# Designing a minibinder against 6-aminohexanoate hydrolase

The target is 6-aminohexanoate hydrolase from Bacillales.

Target sequence: MKTNTMNFLKLENDLKKEHISTCVIYQNREVKYCFYKNSKSESKLFKINSVTKSVLSMLMGIAIDKGFIESVDVSISKFFPTIETKKRNITIDHLLTMTPGYDWQEWGEWGGRPFPMINSKDWIRYVLEKEMVNNPGEKMIYDSGASQVLSAIIQMATNEKLSSFANRMLFEPLGIKEFIWHEDSKGINIGGFGLSLTTDDLLKLGILMLQKGKWNNKQLISSEWIEKSTEAKFHTYHHVGSYAYHWWVLKNEELNDVDPTIYFAMGYGGQFIIVSPKQQLVVVFTSAKYIHTFTPLKIFQKYFSSFLVKE

Starting minibinder: RKKLSKDLLEDVADYMLEKLELFIDMNKDKKVVRKAVREFRKDLREFFIENGNDELLEEYLEELKEIYRNN

Predicted complex (target, then binder):
């Protein structure tokens, strides 16, 4: 049994080579390593792209914990009572797992596009008018329309904008003072890709997840939700990972032998919150310049043996 | 006919490229990938034409070339 010392020189060379803007490594209750490409990157509000979806999942957990939403088994018809009968079997669970069953035609030859939703005057109506092509819960299709419906549901259930609910229930308690959260044409915060945060504030979100929803002696998110939301449910995109409630679960034979519960938030261009519970580890990556989205995850995997503890 | 702000255009384009990367990860057939990239390029041009932003279009076309080279 041996403990590997983190090779920060080799790691930093890879981060610079790949044009990563920031990387923060937190382990055993302390920051072990910080990389900021420059002083602007340290304070920058990075567009986190689909990492937004994982923040949305945290907020759904809070909404359920506080009783605004009864459970993930609630039908969307509670919030959209005029929805056609075929869609009344779609639940919050199905939206969280990307399995609502409506036709996301943007999975054509290149895997889809959001243009019709984005250009519509009502994004929610656009999504909810799609034809059903699968039973709910049957097939996963990665889509931001499901995320937008979840954003709208939280806004309706709490009677406040998602950004206001997030600020009050999550960001302020964590000391997150600055964020940008874009809205659709109806004033609904974009649940799929609209959030910008600093690297240090992304780290706070990762630490909250690692600590099973506890921060400064307060339970901000139930431990039950943390566990439920990060448990793999679908394996459609298994080369990226398995999918949980708007969180990815790492699939890598070697790493899974050490920690089968590694999960992550991922966004276009290399935005990541990676959590390894058994290693007491959070790793955050952000990039302002385009890099291949999966590159930071490959770097994490390359250096994973350096994170081993309690040998 | 509402044109999207530059920030929202960037959000949408980033999300489109994320979906393309996921599609490529699912598909190992180079013929399928090449066809998908070609159709994606057409859709990206149409999106930016509808929103009147040629400067952003050229930036994203360059990112698309990098995605294709790396796969």
């Amino acid at each position: 049994m041996k403990t590997n010392t983190m090779n920060f020189l080799k790691l930093e060379n890879d981060l610079k080579k790949e044009h990563i803007s920031t990387c923060v490594i937190y382990q055993n209750r302390e920051v072990k390593y910080c990389f900021y490409k420059n002083s602007k990157s340290e304070s920058k509000l990075f567009k986190i792209n689909s990492v937004t979806k994982s923040v949305l999942s945290m907020l759904m957990g809070i909404a359920i914990d506080k009783g605004f939403i009864e459970s993930v088994d609630v039908s969307i018809s509670k919030f959209f009572p005029t929805i056609e009968t075929k869609k009344r079997n779609i639940t919050i669970d199905h939206l969280l797992t990307m399995t609502p069953g409506y036709d996301w035609q943007e999975w054509g030859e290149w895997g889809g596009r959001p243009f019709p939703m984005i250009n519509s005057k009502d994004w929610i109506r656009y999504v909810l008018e799609k034809e059903m092509v699968n039973n709910p819960g049957e097939k996963m299709i990665y889509d931001s329309g499901a995320s937008q419906v979840l954003s709208a549901i939280i806004q309706m259930a709490t009677n406040e904008k998602l950004s206001s609910f997030a600020n009050r229930m999550l960001f302020e308690p964590l000391g997150i003072k600055e964020f940008i959260w874009h809205e659709d044409s109806k004033g609904i915060n974009i649940g799929g890709f609209g959030l910008s945060l600093t690297t240090d504030d992304l780290l706070k979100l990762g630490i909250l997840m690692l600590q099973k929803g506890k921060w400064n002696n307060k339970q901000l998110i139930s431990s039950e939700w943390i566990e439920k939301s990060t448990e793999a449910k679908f394996h459609t995109y298994h080369h990226v990972g398995s999918y949980a409630y708007h969180w990815w679960v790492l699939k890598n034979e070697e790493l899974n032998d050490v920690d089968p519960t590694i999960y992550f938030a991922m966004g276009y261009g290399g935005q990541f919150i990676i959590v390894s519970p058994k290693q007491q580890l959070v790793v955050v990556f952000t990039s302002a310049k385009y890099i291949h989205t999966f590159t930071p995850l490959k770097i994490f995997q390359k250096y994973f043996s350096s994170f081993l503890v309690k040998e | 006919r509402k044109k999207l702000s530059k920030d929202l255009l960037e959000d949408v384009a980033d999300y489109m490229l994320e979906k393309l990367e996921l599609f490529i990860d699912m598909n190992k057939d180079k013929k399928v990938v090449r066809k998908a990239v070609r159709e994606f390029r057409k859709d990206l041009r149409e999106f930016f034409i509808e929103n009147g932003n040629d400067e952003l279009l050229e930036e994203y076309l360059e990112e698309l070339k990098e995605i294709y080279r790396n796969n």

Every structure and every binding effect described here is computed, not measured at the bench.

## Lys2Val

With Lys2Val installed, the binder is predicted to prove equivalent to the starting design. Lys2 lies in the loop ahead of helix 1 and has no lasting contact with the target. Val2 has none either. Swapping a charged side chain for a small nonpolar one probably matters little where neither meets the target. The working design keeps Lys2.

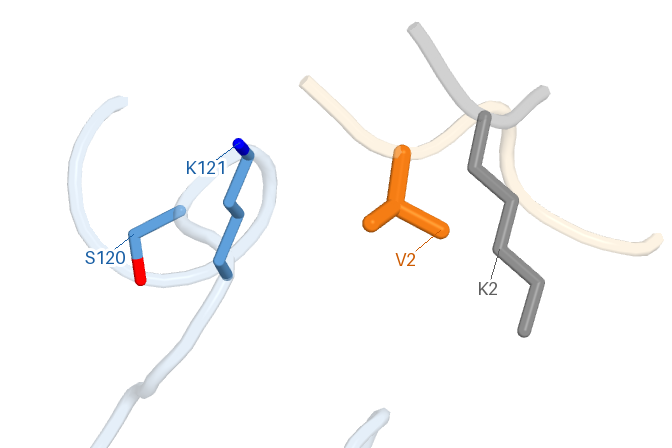
Close-up of Lys2Val, with the old side chain in gray, the new one in orange and the target's Ser120 and Lys121 in blue. Here and below, any dashes link polar atoms that lie close in one sampled model; only those that persist from model to model count as bonds in the text.

## Leu22Ala

Scoring Leu22Ala suggests poorer predicted binding to the target than the working design has. Leu22, on helix 1, rests against the target's Tyr142 and Trp248. The mutant's complex is not modelled confidently enough to read contacts for Ala22. The likely reason is size: alanine has much less nonpolar surface to offer two large aromatic rings. Leu22 stays.

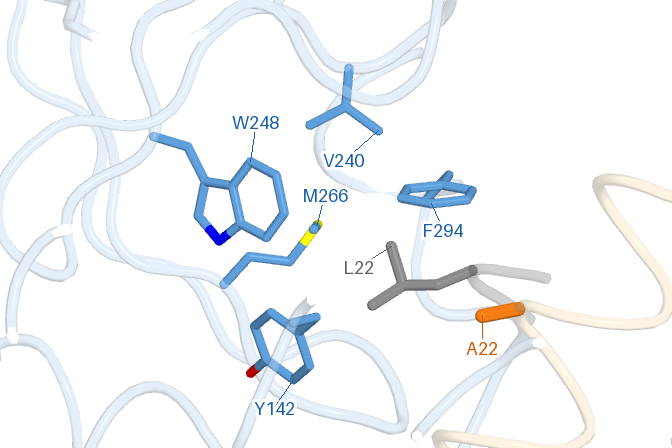
Close-up of Leu22Ala, with the target's Tyr142, Val240, Trp248, Met266 and Phe294.

## Lys19Tyr

The complex formed by the target and the binder bearing Lys19Tyr is predicted to be tighter than with the working design. On helix 1, Lys19 lies against the target's Gly112 and its side chain hydrogen-bonds to the backbone of Tyr142. Tyr19 instead lies against Glu106 and Tyr142 and hydrogen-bonds to Glu106 and Ser144, including the backbone of Ser144. An aromatic ring with a hydroxyl can make both kinds of contact, which may be why it suits this spot. The binder's Asp11 loses its salt bridge to the target's Lys47, yet the prediction still improves. Tyr19 joins the working design.

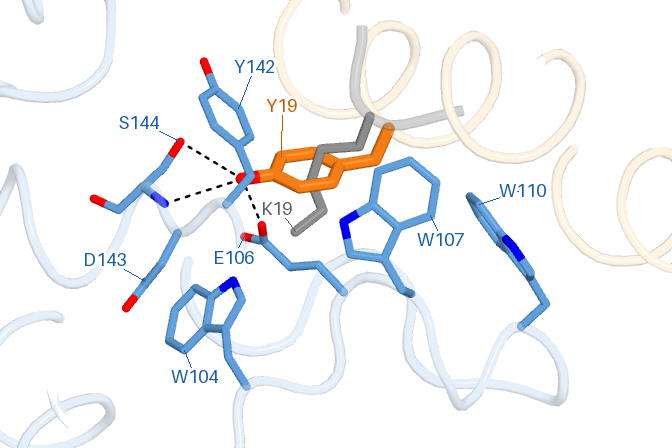
Close-up of Lys19Tyr, with the target's Trp104, Glu106, Trp107, Trp110, Tyr142, Asp143 and Ser144.

## Asp11Val + Glu39Ile

What Asp11Val + Glu39Ile does to predicted binding is strengthen it, by a large margin over the working design. Asp11, on helix 1, hydrogen-bonds to the target's His182 and touches Phe193. Val11 gives up that hydrogen bond and nestles among Lys47, His182 and Phe193. On helix 2, Glu39 only grazes the target's Gly111, while Ile39 settles against Trp107 and Arg113. Nonpolar side chains probably suit the aromatic neighbors, Phe193 and Trp107, better than acids do. The two changes arrive together, so neither can claim the gain alone. Both are carried forward.

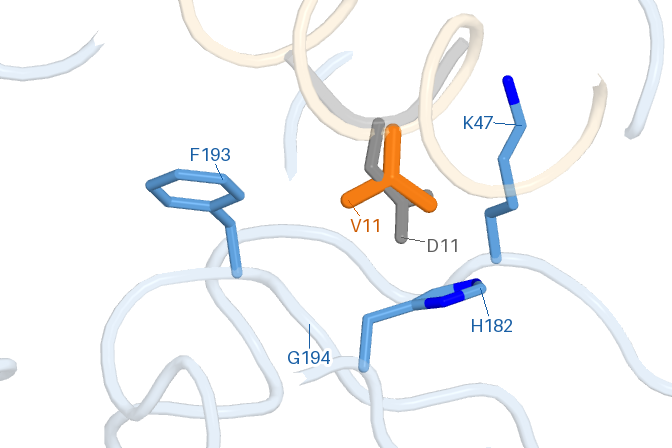
Close-up of Asp11Val, with the target's Lys47, His182, Phe193 and Gly194.

## Tyr15Asp + Tyr19His + Asp25Ala + Glu63Gln

Under Tyr15Asp + Tyr19His + Asp25Ala + Glu63Gln, predicted binding to the target is better than with the working design. On helix 1, Tyr15 spreads over the target's Pro114, Met117, Ile118, Ser144 and Phe193. The smaller Asp15 keeps only Phe193 and Ser144, adding a hydrogen bond to the latter. His19 still reaches Pro114, Tyr142 and Ser144, and still hydrogen-bonds to the backbone of Ser144. Asp25 trades its hydrogen bond with His292 for Ala25's contact with Phe294. On helix 3, Gln63 retains Glu63's hydrogen bond to Tyr268 and its contact with Tyr290.

The contacts don't show which change helps, and some are lost. All four enter the working design.

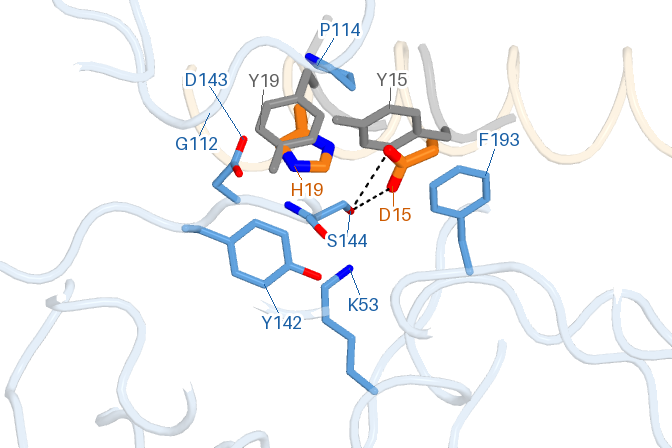
Close-up of Tyr19His and Tyr15Asp, with the target's Lys53, Gly112, Pro114, Tyr142, Asp143, Ser144 and Phe193.

## Leu4Tyr + Asn27Pro

With Leu4Tyr + Asn27Pro installed, the binder is predicted to be equivalent to the working design. Both positions are in loops, and neither Leu4 nor Asn27 holds a lasting contact. Tyr4 comes only marginally near the target's Ile118 and Trp123, while Pro27 touches His238. These small gains at the edge probably add little, and some contacts on Trp110 disappear elsewhere. Leu4 and Asn27 remain.

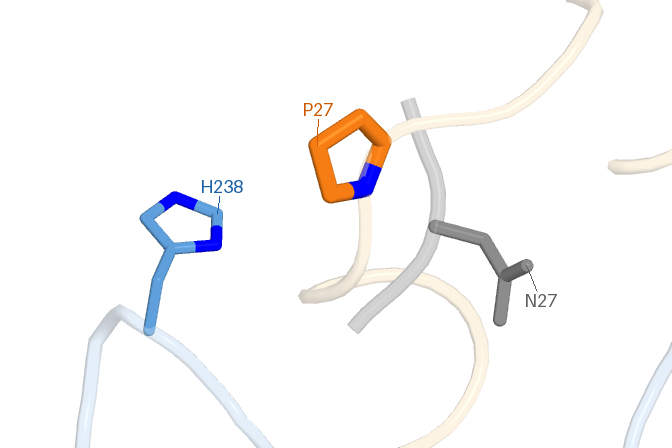
Close-up of Asn27Pro, with the target's His238.

## Met16Leu

Scoring Met16Leu suggests unchanged predicted binding relative to the working design. Met16, on helix 1, sits against the target's Pro114, Phe115 and Ile118. Leu16 keeps the first two and loses Ile118. The two side chains are both nonpolar and similar in bulk, which probably explains the tie. Met16 stays.

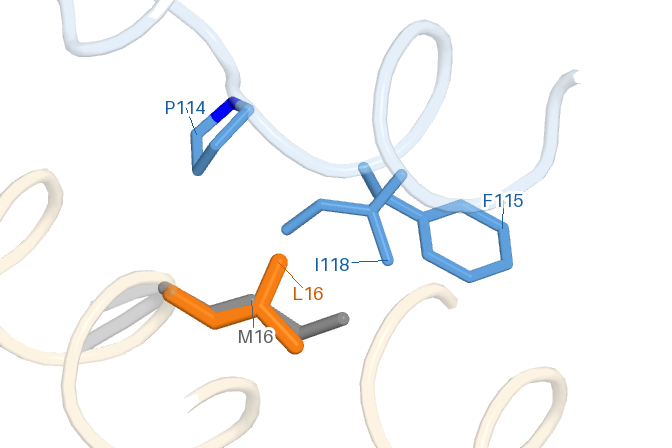
Close-up of Met16Leu, with the target's Pro114, Phe115 and Ile118.

## His19Tyr + Lys28Glu

The complex formed by the target and the binder bearing His19Tyr + Lys28Glu is predicted to be looser than with the working design. His19 touches the target's Gly112, Pro114, Tyr142 and Ser144 and hydrogen-bonds to the backbone of Ser144. Tyr19 leaves Gly112, meets Asp143 and adds a hydrogen bond to Ser144. Lys28, in the loop after helix 1, makes only faint contact with His239, and Glu28 makes none that lasts.

Position 19 loses little, so its contacts don't explain the result. The binder's Glu10 does lose its salt bridge to Lys47. His19 and Lys28 are retained.

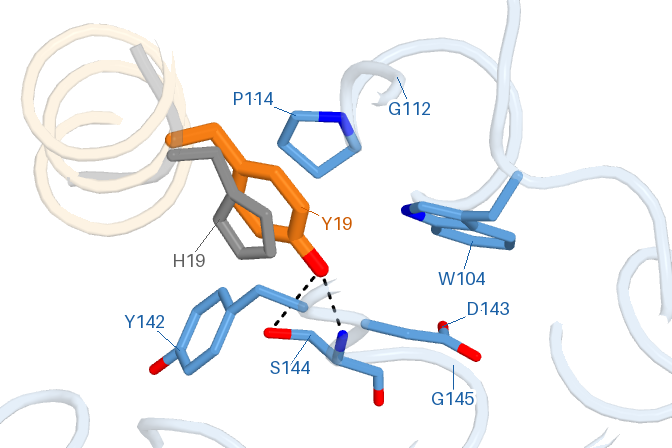
Close-up of His19Tyr, with the target's Trp104, Gly112, Pro114, Tyr142, Asp143, Ser144 and Gly145.

## Glu46Ile

What Glu46Ile does to predicted binding is leave it as it was in the working design. Glu46, on helix 2, lies against the target's Phe115, and so does Ile46. The nonpolar side chain might be expected to suit a phenylalanine better, but any benefit is not visible, and Glu10's salt bridge to Lys47 is lost in this model. Glu46 stays.

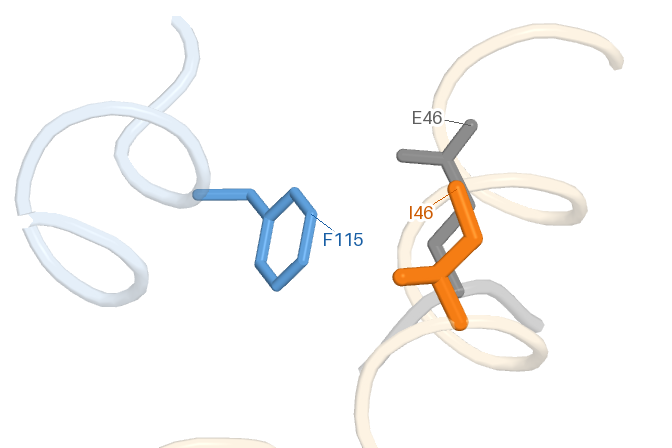
Close-up of Glu46Ile, with the target's Phe115.

## Glu21Lys + Ala25Glu

Under Glu21Lys + Ala25Glu, predicted binding to the target is far worse than with the working design. On helix 1, Glu21 touches the target's Tyr268 and Thr293 and hydrogen-bonds to Tyr290 and Thr293, while Ala25 rests on Phe294. The binder settles into a different pose, and neither Lys21 nor Glu25 keeps a lasting contact. Placing a charge beside Phe294 may be part of the trouble, but the pair can't be separated. Glu21 and Ala25 stay.

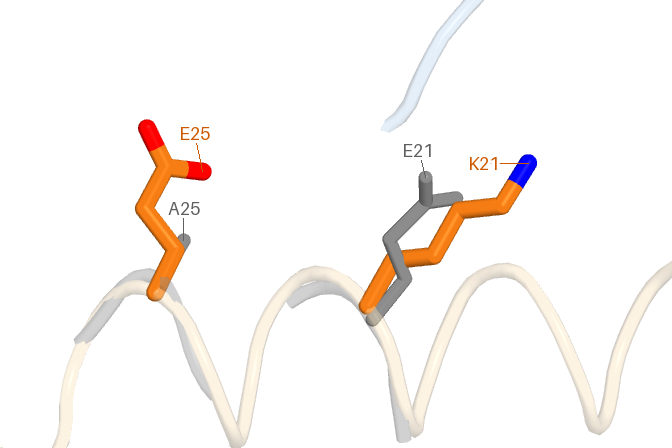
Close-up of Glu21Lys and Ala25Glu, with the old binder laid onto the new pose and no target residue close enough to be drawn.

## His19Trp + Ile39Tyr

With His19Trp + Ile39Tyr installed, the binder is predicted to prove inferior to the working design. Trp19 abandons all of His19's partners, including the hydrogen bond to the backbone of the target's Ser144, and meets only Trp107. On helix 2, Ile39 touches Trp107, Trp110 and Arg113, whereas Tyr39 keeps only Trp110. Tryptophan's bulk may not fit where histidine does, though Tyr39 could share the blame. His19 and Ile39 are kept.

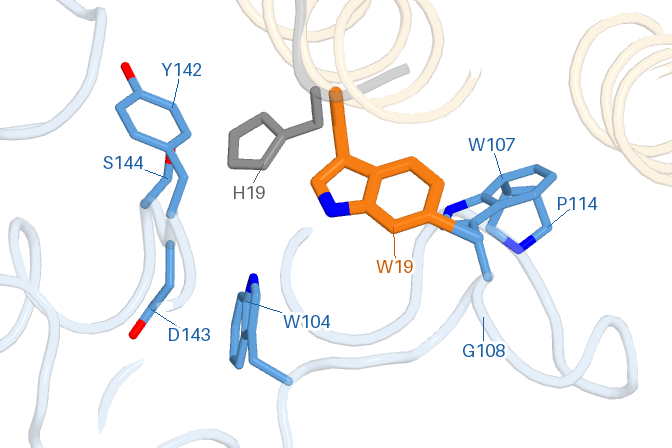
Close-up of His19Trp, with the target's Trp104, Trp107, Gly108, Pro114, Tyr142, Asp143 and Ser144.

## Glu21Ile + Glu50Leu

Scoring Glu21Ile + Glu50Leu suggests unchanged predicted binding relative to the working design. Ile21 gives up Glu21's hydrogen bonds to the target's Tyr290 and Thr293, but keeps Tyr268 and gains Phe294. Nonpolar contact may compensate for the lost polar ones. On helix 2, Glu50 and Leu50 alike make only slight contact with Asn119. The working design retains both glutamates.

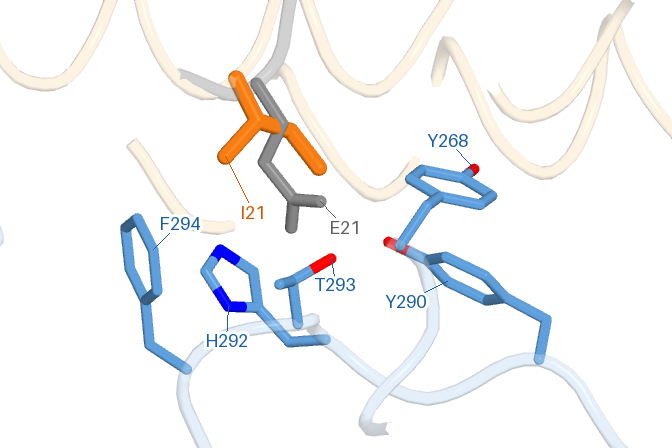
Close-up of Glu21Ile, with the target's Tyr268, Tyr290, His292, Thr293 and Phe294.

## Leu22Ile + Lys35Met + Gln63Ile + Glu66Tyr

The complex formed by the target and the binder bearing Leu22Ile + Lys35Met + Gln63Ile + Glu66Tyr is predicted to be much looser than with the working design. Ile22 stays on the target's Tyr142 but exchanges Phe294 for Tyr237. On helix 2, Met35 remains against Trp110, as Lys35 was. On helix 3, Ile63 keeps Tyr290 but can't make Gln63's hydrogen bond to Tyr268, and Tyr66 still meets Tyr290, as Glu66 does.

That missing hydrogen bond may contribute, but the contacts don't account for so large a drop. None of the four is adopted.

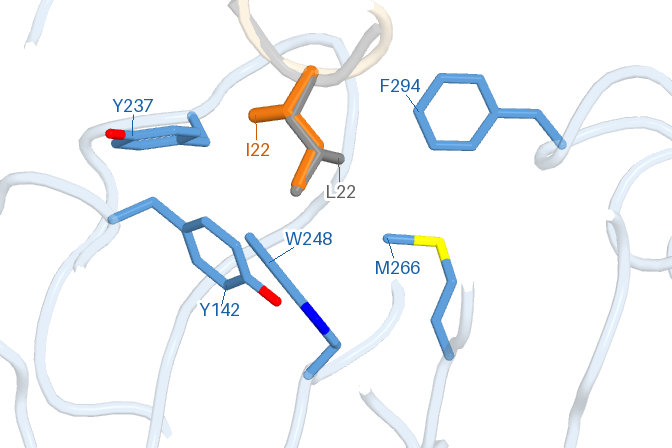
Close-up of Leu22Ile, with the target's Tyr142, Tyr237, Trp248, Met266 and Phe294.

## Asp14Tyr + Gln63Ile

What Asp14Tyr + Gln63Ile does to predicted binding is weaken it relative to the working design. Asp14, on helix 1, forms a salt bridge with the target's Lys47, hydrogen-bonds to Asn49 and touches Tyr268. Tyr14 still lies against all three, but without the salt bridge or the hydrogen bond. Ile63 again loses the hydrogen bond to Tyr268. An acid is the natural partner for a lysine, so losing Asp14 probably hurts, although Ile63 may contribute. Asp14 and Gln63 stay.

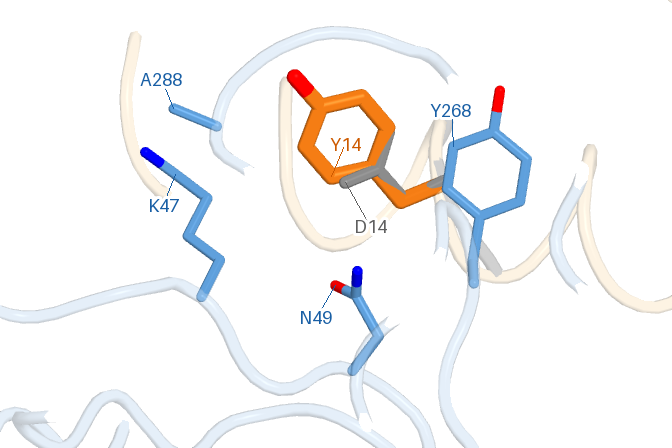
Close-up of Asp14Tyr, with the target's Lys47, Asn49, Tyr268 and Ala288.

## Leu17Val + Leu22Ala + Phe23Arg + Glu66Ala

Under Leu17Val + Leu22Ala + Phe23Arg + Glu66Ala, predicted binding to the target is far worse than with the working design. On helix 1, Val17 keeps Leu17's contact with the target's Tyr268. Ala22 swaps Leu22's Tyr142 and Phe294 for Tyr237. Phe23 rests on Trp110; Arg23 touches Trp107 and Trp110 and hydrogen-bonds to the backbone of Trp104. On helix 3, Ala66 all but loses Glu66's contact with Tyr290.

Trimming nonpolar bulk at position 22 probably costs something here, as it seems to when made alone, but the other shares are unknown. The working design is unchanged.

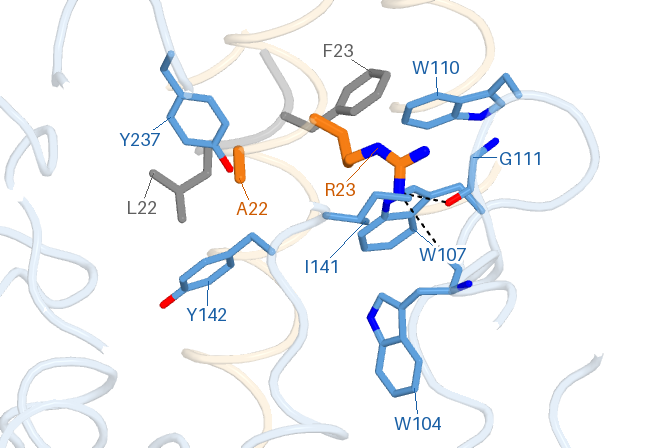
Close-up of Phe23Arg and Leu22Ala, with the target's Trp104, Trp107, Trp110, Gly111, Ile141, Tyr142 and Tyr237.

## Glu66Gln

With Glu66Gln installed, the binder is predicted to be equivalent to the working design. On helix 3, Glu66 and Gln66 both lie against the target's Tyr290. They are nearly the same size, and the negative charge probably matters little here. Glu66 stays.

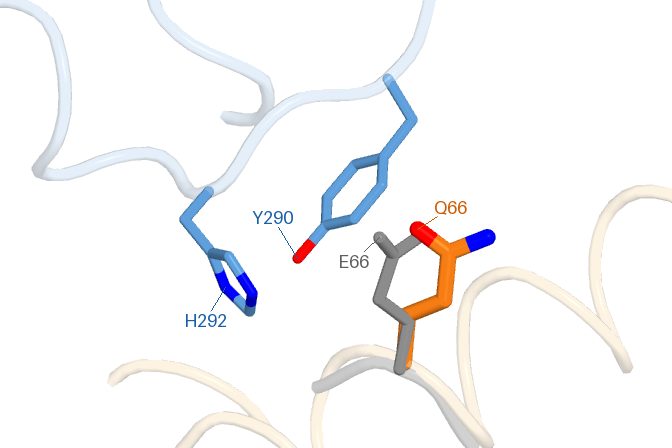
Close-up of Glu66Gln, with the target's Tyr290 and His292.

## The resulting design

The best design overall carries Asp11Val, Tyr15Asp, Lys19His, Asp25Ala, Glu39Ile and Glu63Gln relative to the start, with position 19 having passed through tyrosine. It is predicted to bind far better than the starting design.

Final design: RKKLSKDLLEVVADDMLEHLELFIAMNKDKKVVRKAVRIFRKDLREFFIENGNDELLEEYLEQLKEIYRNN

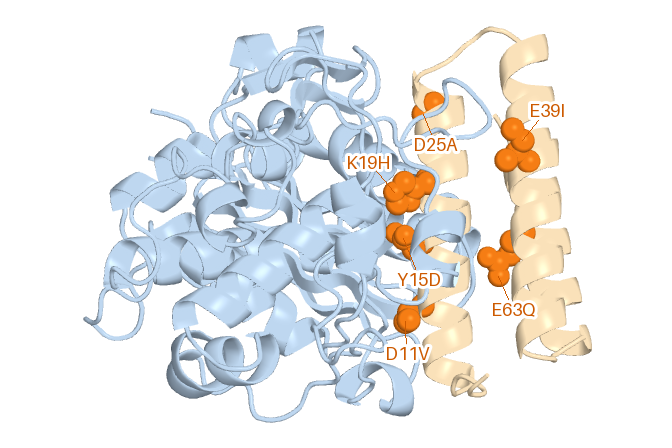
The whole final complex, with the target in pale blue, the binder in pale orange and the side chains that differ from the start as orange spheres.

## What this target wants from a binder

The predictions favor a helix 1 that carries most of the interface and mixes nonpolar and acidic side chains. Position 22 wants leucine: alanine alone is predicted to be worse, and both alanine and isoleucine appear in much poorer combinations. Position 11 seems to favor valine near Phe193, and position 25 a small, uncharged alanine near Phe294, though each was tested only alongside other changes. At position 14, an acid facing the target's Lys47 looks worth keeping.

Position 19 wants a side chain that can both touch Tyr142 and hydrogen-bond to Ser144. Tyrosine improves on lysine there, and histidine sits in the best design, but their ranking is not settled. Tryptophan looks risky. Position 21 tolerates isoleucine in place of glutamate, at least alongside Glu50Leu, so its hydrogen bonds may be dispensable; lysine there is suspect, though tested only with Ala25Glu.

Helix 2 should offer nonpolar surface to the tryptophans at 107 and 110, with isoleucine at 39 the favored example. On helix 3, glutamine at 63 can serve both Tyr268 and Tyr290, while isoleucine appears only in weaker combinations. Position 66 accepts glutamate or glutamine equally.

The predictions advise against trimming Leu22, adding charge beside Phe294, or giving up the acid that faces Lys47. They also suggest that effort spent on position 2, or on exchanging Met16 for leucine, is unlikely to gain much.